# Mutating a minibinder against a DUF3617 family protein

The target was a DUF3617 family protein from an Alphaproteobacteria bacterium.

Target sequence: MRKASMYALAGLVGLVTPAIAAPKLSGTYLFSQRTKCPDRDYTLVGNVTFHSKTKMAHSNFCAYSDPNSYACTILDNPYSNDDQSLMMFGETSNVFYAKTHGFATAASFTGANKTTQCIWSGTLTSSEVERARN

Starting binder sequence: DEKLKKIKKKLSAIQQNYINKIVDYVMSGGGGSSDDKKNALFKESKEEFKKELKELREELKKIPKEELKSKEDKELRDQLKKNIDNQLNQL

Modelled complex:
């Protein structure tokens, strides 16, 4: 309450920031995530395709504990995002975007779950941008 | 619709549990290329996931699309159905 009172005008300014608050996440991205928990340390590597009309993410990735211990799968999940957060795989992350012409060309994300004591960080890189580099 | 939101939450939970089981499997030294130890433990996790998805699909069928009032709820039902069906077809 007191903090909200101190920032009331700033909150109103935030309410007038329209559709440019979240860059568009659509299309296929190279995906990686490192997750560390007290009993787990693993990496997910693969790709994710965001279908922005349905808000569904289709991912094809492998989970690695080391280069020789991995398993791969395909998963469809709902996702959502705004200018500061990304919900994916049932977890919410803080996100920072790189943009070109209003599209997210890359993103980095981090998060933590206090119940599981897991922390994670990861990246998304647009496949179109990656191909252009090569 | 509250029933659709519950199904959406269950789907997310089922998927998270599947990921956790894959991670547990690889952390125990399983996986890699197509060897036999990878095959057995991974198949068990996949079959459990399939069973849970089929049960959730039956829950979704109990919500006729005709009973949904908003366009958003009808779209969510279609999304959930397509997601579950596609996931099952690829597992």
């Amino acid at each position: 309450m007191r903090k909200a009172s101190m920032y009331a005008l700033a909150g109103l300014v935030g309410l007038v920031t329209p559709a440019i608050a979240a860059p568009k996440l659509s299309g296929t991205y190279l995906f990686s995530q490192r997750t560390k928990c007290p009993d787990r340390d693993y990496t997910l590597v693969g790709n994710v395709t965001f279908h922005s009309k349905t808000k569904m993410a289709h991912s094809n990735f492998c989970a690695y504990s080391d280069p020789n211990s991995y398993a791969c799968t395909i998963l469809d999940n709902p996702y959502s995002n705004d200018d500061q957060s990304l919900m994916m795989f049932g977890e919410t992350s803080n996100v920072f975007y790189a943009k070109t012409h209003g599209f997210a060309t890359a993103a980095s994300f981090t998060g933590a779950n206090k119940t599981t004591q897991c922390i994670w960080s990861g990246t998304l890189t647009s496949s179109e941008v990656e191909r252009a580099r090569n | 619709d509250e029933k659709l939101k519950k199904i959406k939450k269950k789907l997310s939970a089922i998927q998270q549990n599947y990921i956790n089981k894959i991670v547990d499997y690889v952390m125990s030294g399983g996986g890699g290329s197509s060897d036999d130890k990878k095959n057995a433990l991974f198949k068990e996790s996949k079959e459990e996931f399939k069973k849970e998805l089929k049960e959730l699909r039956e829950e979704l069928k109990k919500i006729p699309k005709e009973e949904l009032k908003s366009k958003e709820d009808k779209e969510l039902r279609d999304q959930l159905k397509k997601n579950i069906d596609n996931q099952l077809n690829q597992l």

None of these binders was made or tested, and all structures and binding effects are computed predictions.

## Candidate 1: N83D

N83D was predicted to make the binder hold the target more loosely. In the binder's third helix, N83 had rested against the target's M56 and D76 and made a hydrogen bond to the D76 backbone. Aspartate kept only the M56 contact. It is about the size of asparagine, but it cannot donate the same hydrogen bond and brings a negative charge near an acidic residue, either of which could explain the loss. The starting design remained the running best.

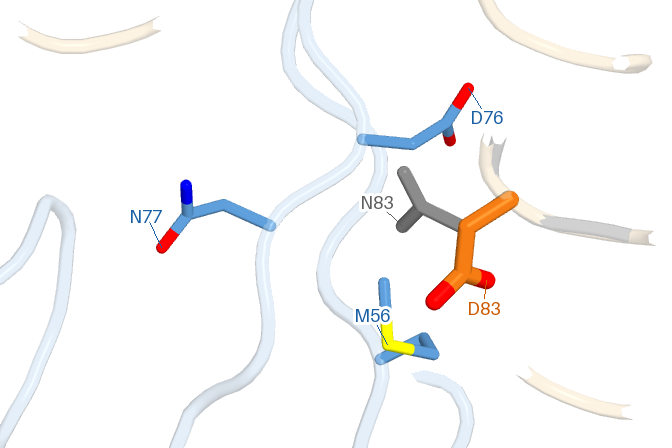
N83D beside the target's M56, D76 and N77, with the old side chain in gray, the new one in orange and target residues in blue. Throughout, dashed lines are the polar contacts of just the one model drawn; some don't hold up in repeat predictions, and the text doesn't count them.

## Candidate 2: Q15Y, G32S, N83K

With Q15Y, G32S and N83K, the predicted association with the target deteriorated sharply. The binder could no longer be placed reliably, so its new contacts were unknown. Q15, in the first helix, had touched the target's L75 and, like N83, hydrogen-bonded to the backbone of target D76. G32, in a binder loop, had made a backbone-to-backbone hydrogen bond with target Y70. With all these sites altered at once, no single mutation could be blamed, and none was kept.

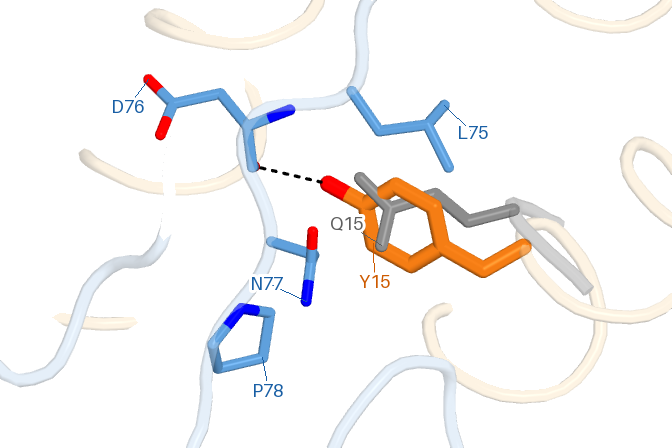
Q15Y with the target's L75, D76, N77 and P78.

## Candidate 3: Q15I, I22H, G30H

The modelled grip of the Q15I, I22H, G30H variant was far looser than before. Again, no trustworthy binding arrangement emerged. Isoleucine at binder position 15 lacked glutamine's ability to hydrogen-bond to the target's D76. Histidine put a polar ring where I22 had leaned on target T73, and added bulk where G30 had skimmed target S69 and Y70. Any of these might have contributed, and the candidate was dropped.

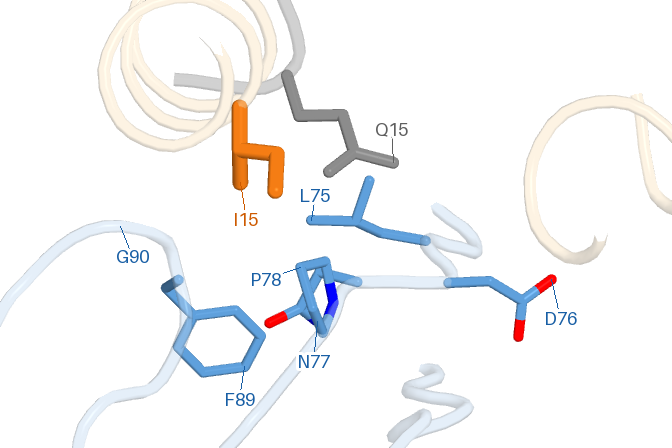
Q15I with the target's L75 to P78, F89 and G90.

## Candidate 4: Q16N, F42Y, Q87F

In this model, Q16N, F42Y and Q87F appeared to leave the binder much worse at binding. Q87, in the third helix, had hydrogen-bonded to the backbone of the target's I74 and D76. Phenylalanine preserved its contact with target L75 but could make neither bond. The binder's N16 settled against target F89, while Y42 in its second helix only grazed target A71.

Elsewhere, the binder's S12 and Q15 gained contacts along target residues 76 to 78, but its Y18 came away from target T73 and its F49 from target L75. Leaving the edge of a target strand without its hydrogen-bond partner was a plausible cost, though Q87F was not tested alone. The running best stood.

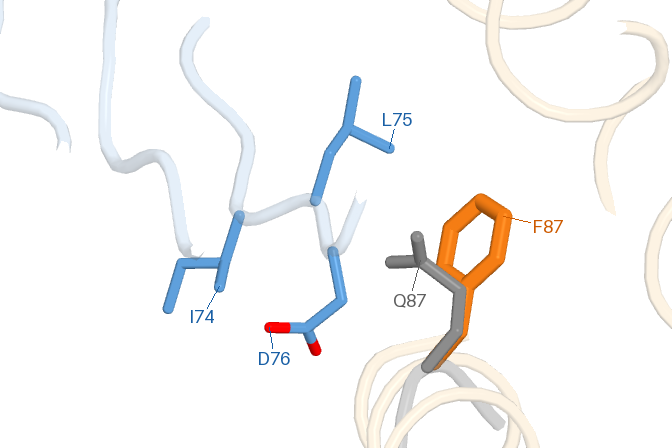
Q87F with the target's I74, L75 and D76.

## Candidate 5: Y18L, D24A, Y25M

For Y18L, D24A and Y25M, the predicted outcome was a large loss of affinity. All lay in the binder's first helix, where Y18 had touched and hydrogen-bonded to the target's T73, D24 had formed a salt bridge with target R40, and Y25 had covered target A71. The mutations removed a hydrogen-bonding hydroxyl, a complementary charge and aromatic surface together. The resulting complex was too uncertain to show which mattered most, and the set was discarded.

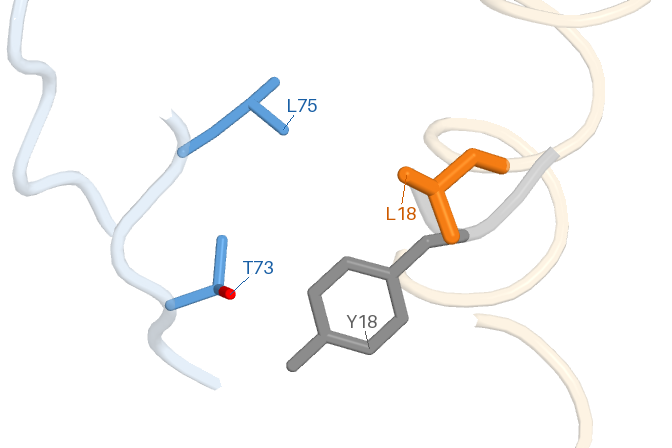
Y18L with the target's T73 and L75.

## Candidate 6: V26A, G32D, N83Q

Carrying V26A, G32D and N83Q, the binder was expected to bind about as well as the running best. A26 kept its backbone hydrogen bond to the target's S65, a bond that needs no particular side chain. It also stayed against target Y70, trading S69 and A71 for A63. The binder's D32 lost the backbone bond to target Y70, while Q83 retained the M56 contact and the bond to the D76 backbone.

The binder's I22 and Q90 also picked up target A71 and H58, respectively. An even result can mean harmless mutations or opposing effects that cancel. The starting design stayed in place.

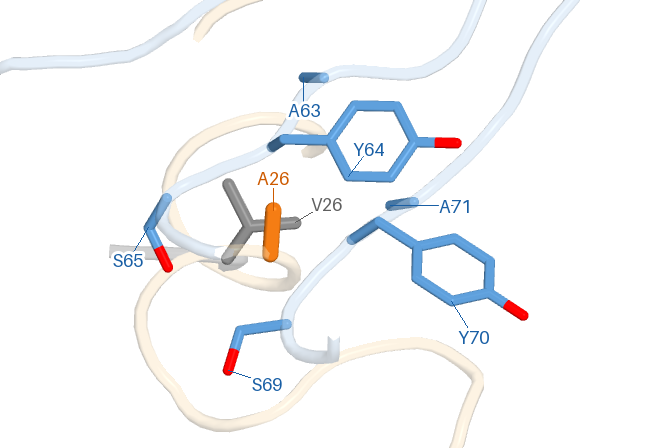
V26A with the target's A63 to S65 and S69 to A71.

## Candidate 7: M27A

M27A was predicted to loosen binding greatly. Near the end of the binder's first helix, methionine had lain against the target's R40 and S65, which alanine could scarcely reach. Hydrogen bonds from binder N20 to target R40 and from binder Q79 to the backbone of target T54 also disappeared. The long, flexible side chain probably filled space beside R40 and helped seat the binder as a whole. M27 was retained.

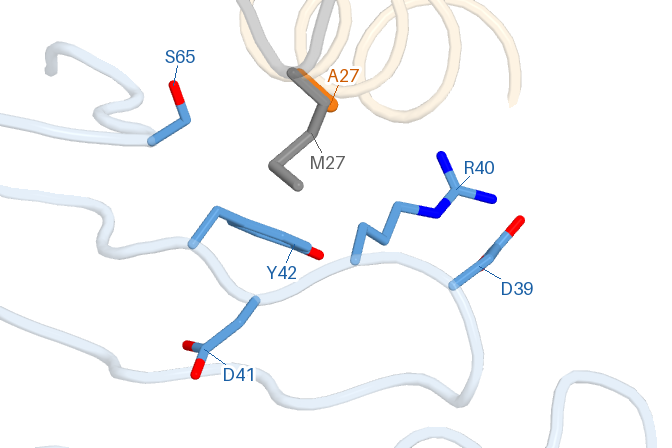
M27A with the target's D39 to Y42 and S65.

## Candidate 8: N83Q

With N83Q alone, the computed association with the target improved. Like asparagine, glutamine touched the target's M56 and D76 and hydrogen-bonded to the D76 backbone, so the contacts did not explain the gain. Its extra methylene may have let the amide bond in a more comfortable geometry, an option that aspartate lacked in candidate 1. The result also suggested that V26A and G32D together had offset this benefit in candidate 6. The N83Q variant became the running best.

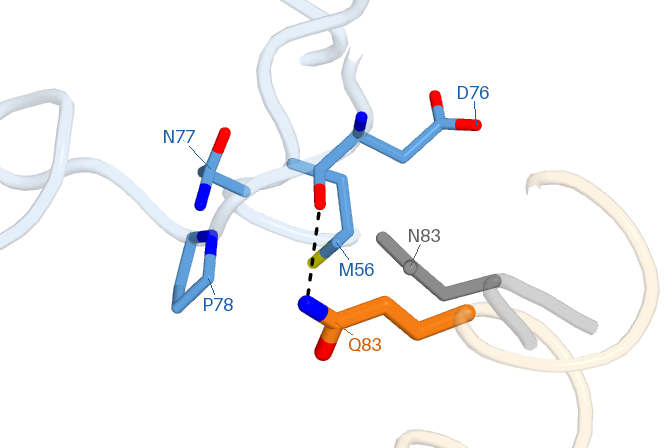
N83Q with the target's M56, D76, N77 and P78.

## Candidate 9: N20F, K82L, Q90N

The N20F, K82L, Q90N variant had a tighter predicted grip than the running best. F20, in the first helix, gave up asparagine's hydrogen bonding to the target's R40 but spread across R40, T116 and C118. An aromatic ring suits the flat, charged end of arginine. In the third helix, K82 had made no lasting contact, whereas leucine nestled against target T54 and M56. The shorter N90 stayed beside target I74 and moved its hydrogen bond from H58 to D76.

The binder's Q79 and Q83 gained contact around target P78, while its Q15 lost the bond to the D76 backbone and its V26 left target A63. Broader nonpolar contact was a likely source of the gain, but the mutations were not separated. All were carried forward.

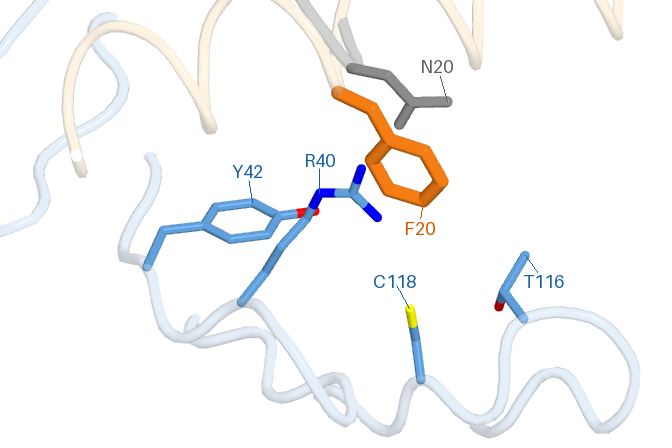
N20F with the target's R40, Y42, T116 and C118.

## Candidate 10: K69E

In this model, K69E appeared to leave the binder no better or worse at binding. Neither lysine nor glutamate at this binder loop position made sustained contact with the target, which probably explained why reversing the charge mattered so little. It was not adopted.

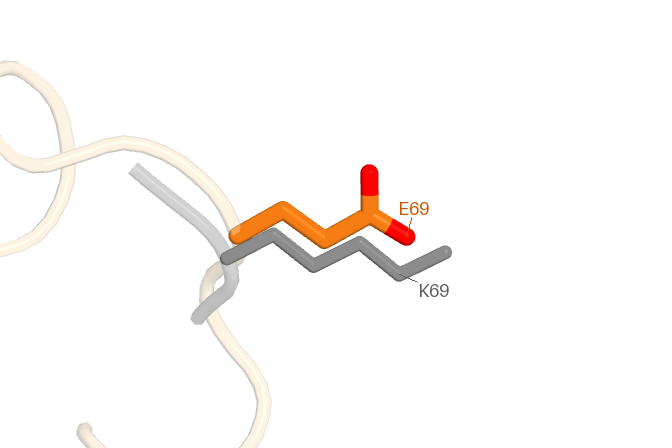
K69E, with no target residue near enough to be drawn.

## Candidate 11: V23T, M27K, Q87R

V23T, M27K and Q87R together brought a large predicted loss of affinity. T23 stayed against the target's Y42 but replaced valine's snug contact with R40 by a hydrogen bond. K27 bonded to the backbone of target D39, yet placed a positive charge near R40. R87 bonded to target N77 and the D76 backbone, but lost glutamine's hold on I74 and L75.

The binder also gained backbone bonds at F20 and G30, while losing the contacts of F20 with target T116 and Q79 with target P78, along with the bond from Q83 to the D76 backbone. The new hydrogen bonds apparently could not offset charge repulsion and lost contacts, although no single cause was isolated. The running best was unchanged.

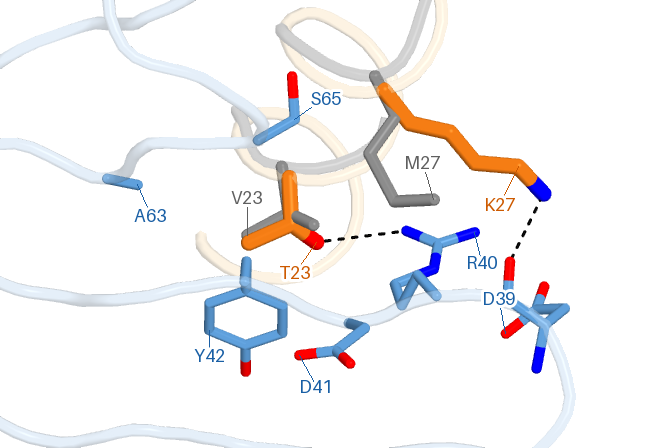
M27K and V23T with the target's D39 to Y42, A63 and S65.

## Candidate 12: G30L, S70T, N86L

Carrying G30L, S70T and N86L, the binder was predicted to bind better than the running best. In the third helix, N86 had touched the target's D76, and leucine reached M56 as well. It joined the binder's L82, a helical turn away, against that nonpolar side chain.

L30 only brushed target S69, but the nearby binder residues V26 and G31 gained backbone hydrogen bonds to it. Binder position 70 stayed clear of the target. Fuller coverage of M56 and a better seated loop were both plausible contributors, and the whole set entered the running best.

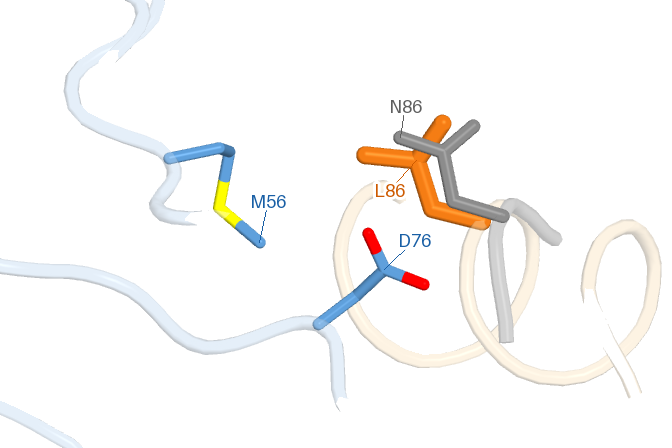
N86L with the target's M56 and D76.

## Candidate 13: Y18K

Y18K was predicted to make binding far looser. Tyrosine had hydrogen-bonded to the target's T73 and lain across T73 and L75. Lysine kept L75 but bonded to the D76 backbone instead, and the binder shifted on the target. Its S12, Q15 and Q16 found target F89 or G90, while its Q15 and I19 left target L75 and its F20 left target T116. The rigid ring and its hydroxyl seemed to position the first helix in a way that a flexible, charged chain could not. Y18 was kept.

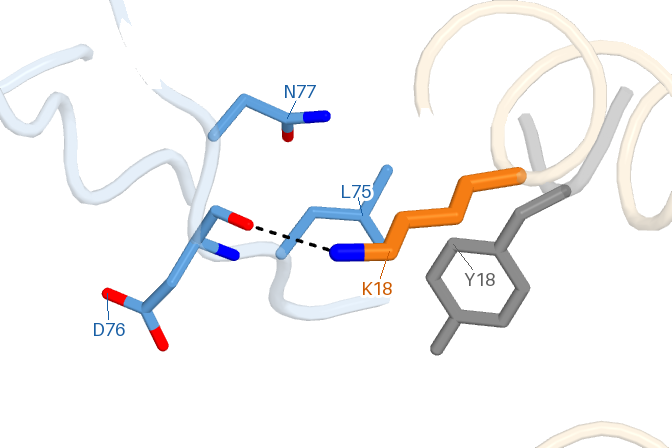
Y18K with the target's L75, D76 and N77, with the old binder superimposed on the new pose.

## Candidate 14: G32P, L86A, L91A

With G32P, L86A and L91A, the modelled association deteriorated. P32 rested against the target's Y70 but lost glycine's backbone bond to it, consistent with proline having no backbone NH. A86 no longer reached target M56, and A91 lost leucine's faint contact with target T73 and I74.

The bonds from the binder's V26 and G31 to target S69 vanished too. Binder Q15 traded target L75 for a bond to the D76 backbone, and binder I19 and F49 gained contact with target F61 and L75, respectively. Loop disruption, a less covered M56, or both could have caused the decline. The mutations were dropped.

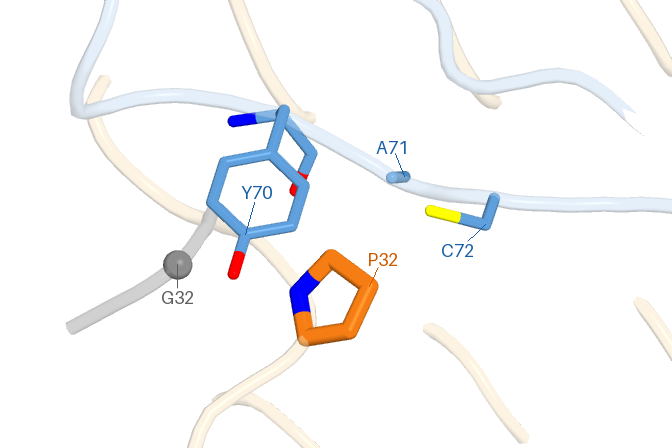
G32P with the target's Y70, A71 and C72, with the old binder superimposed on the new pose.

## Candidate 15: L82V

The L82V variant's predicted grip was about the same as before. The shorter valine lost the target's T54 and only just reached M56. Those contacts thus seemed dispensable here, perhaps because the binder's Q83 and L86 still covered M56. This was a reason not to credit the gain in candidate 9 to L82's contacts alone. The running best kept leucine.

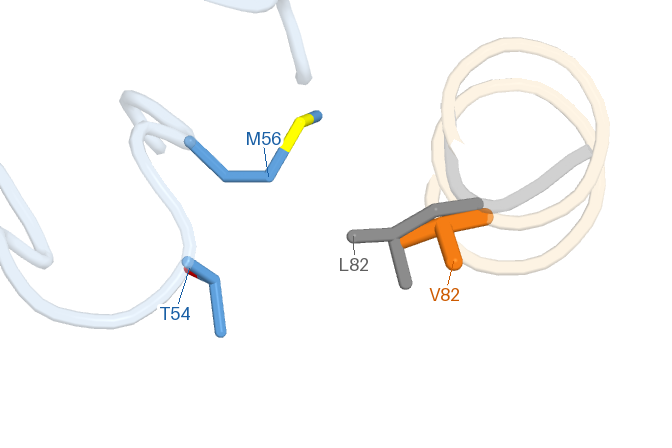
L82V with the target's T54 and M56.

## Candidate 16: Y18L

In this model, Y18L alone appeared to leave the binder worse at binding. Leucine lost the hydrogen bond to the target's T73 and made only glancing contact with T73 and L75. Binder Q15 gained a bond to the target's D76 backbone and binder I22 reached target A71, without making up the difference. The decline was milder than with lysine, but both results suggested that this site needed tyrosine's reach, ring or hydroxyl. Y18 stayed.

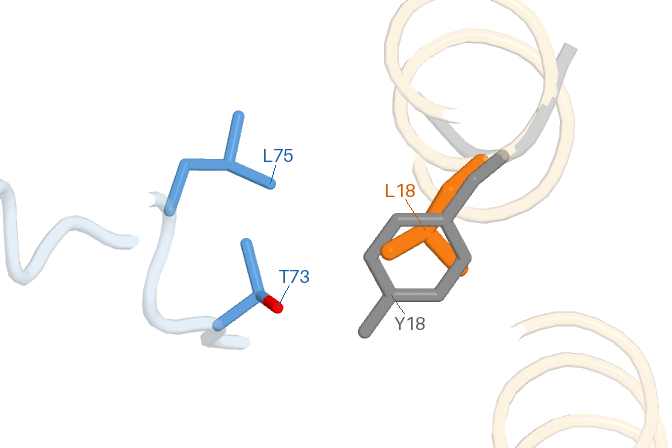
Y18L with the target's T73 and L75.

## Candidate 17: L30F, Q83M, Q87H

For L30F, Q83M and Q87H, the calculation indicated a large loss of affinity. It gave no dependable placement for the binder. L30 had been at the fringe of the interface, but Q83 and Q87 had both hydrogen-bonded to the target's backbone, at D76 and, for Q87, also at I74. Methionine could not replace an amide donor, and histidine offered different reach and geometry. Losing these bonds was a reasonable but unproven explanation. The candidate was set aside.

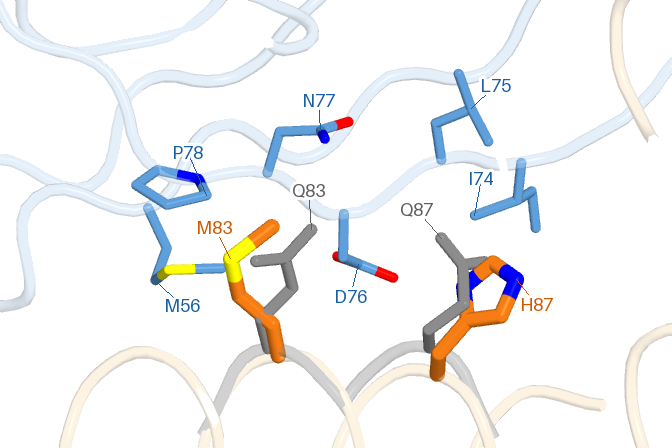
Q87H and Q83M with the target's M56 and I74 to P78, with the variant superimposed on the earlier design's pose.

## Candidate 18: I19M, L30N, L91R

Carrying I19M, L30N and L91R, the binder was predicted to bind far worse than the running best. In the first helix, M19 touched the target's F61 in place of L75. N30 lost its light contact with target S69, R91 only grazed target I74, and binder N90 left target H58. Branched isoleucine may have fitted L75 better, but these modest changes did not clearly explain so large a drop. None was kept.

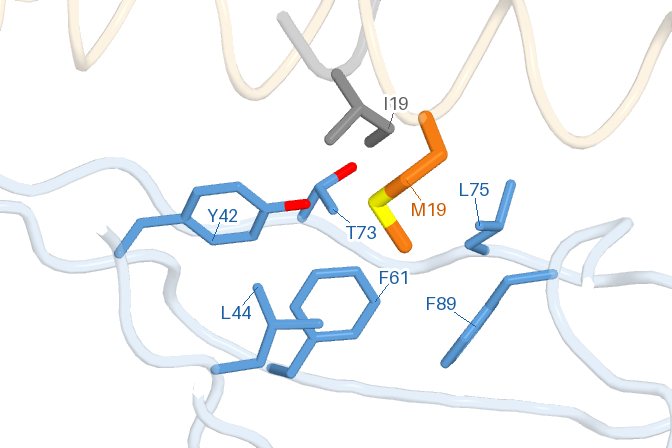
I19M with the target's Y42, L44, F61, T73, L75 and F89.

## The best design and what the target wants

Candidate 12 was the best design overall, with a confidently modelled interface and far better predicted binding than the start. It carried N20F, G30L, S70T, K82L, N83Q, N86L and Q90N.

Final binder sequence: DEKLKKIKKKLSAIQQNYIFKIVDYVMSGLGGSSDDKKNALFKESKEEFKKELKELREELKKIPKEELKTKEDKELRDQLKLQIDLQLNNL

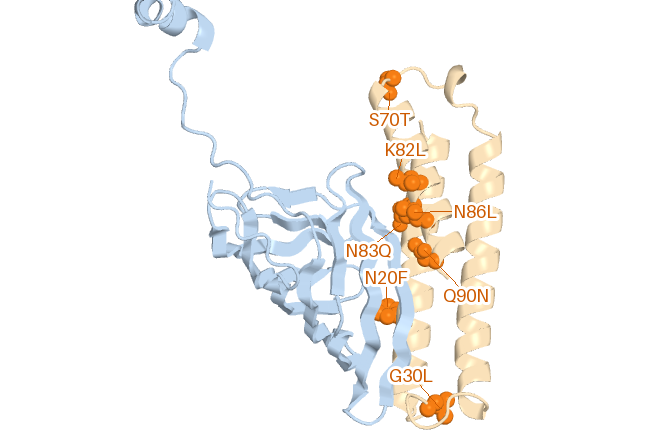
The final complex, with the target in pale blue, the binder in pale orange and side chains that differ from the start as orange spheres.

The predictions favored a binder that followed the target's strand from S69 to P78, combining close side-chain contact with hydrogen bonds to its backbone. The clearest preferences, each tested alone, were for tyrosine at binder position 18 against target T73 and L75, methionine rather than alanine at 27 beside target R40 and S65, and glutamine at 83 bonding to the backbone of target D76.

Evidence from combined mutations was less certain. Around the target's R40, it favored the binder's aromatic F20, nonpolar V23 and acidic D24. Along the strand, it supported keeping the binder's I19 against L75, Q87 bonded to the backbone, and a glycine-rich loop free to bond to S69 and Y70. The target's M56 appeared to suit leucine at binder position 86, while position 82 tolerated valine and the charge at 69 made little difference.

The predictions argued against shrinking binder residue 27, replacing Y18 with leucine or lysine, or putting an acid at position 83 beside the target's D76. More tentatively, they disfavored a positive charge near target R40, proline at binder position 32, and any replacement for Q87 that gave up its bond to the backbone of target I74.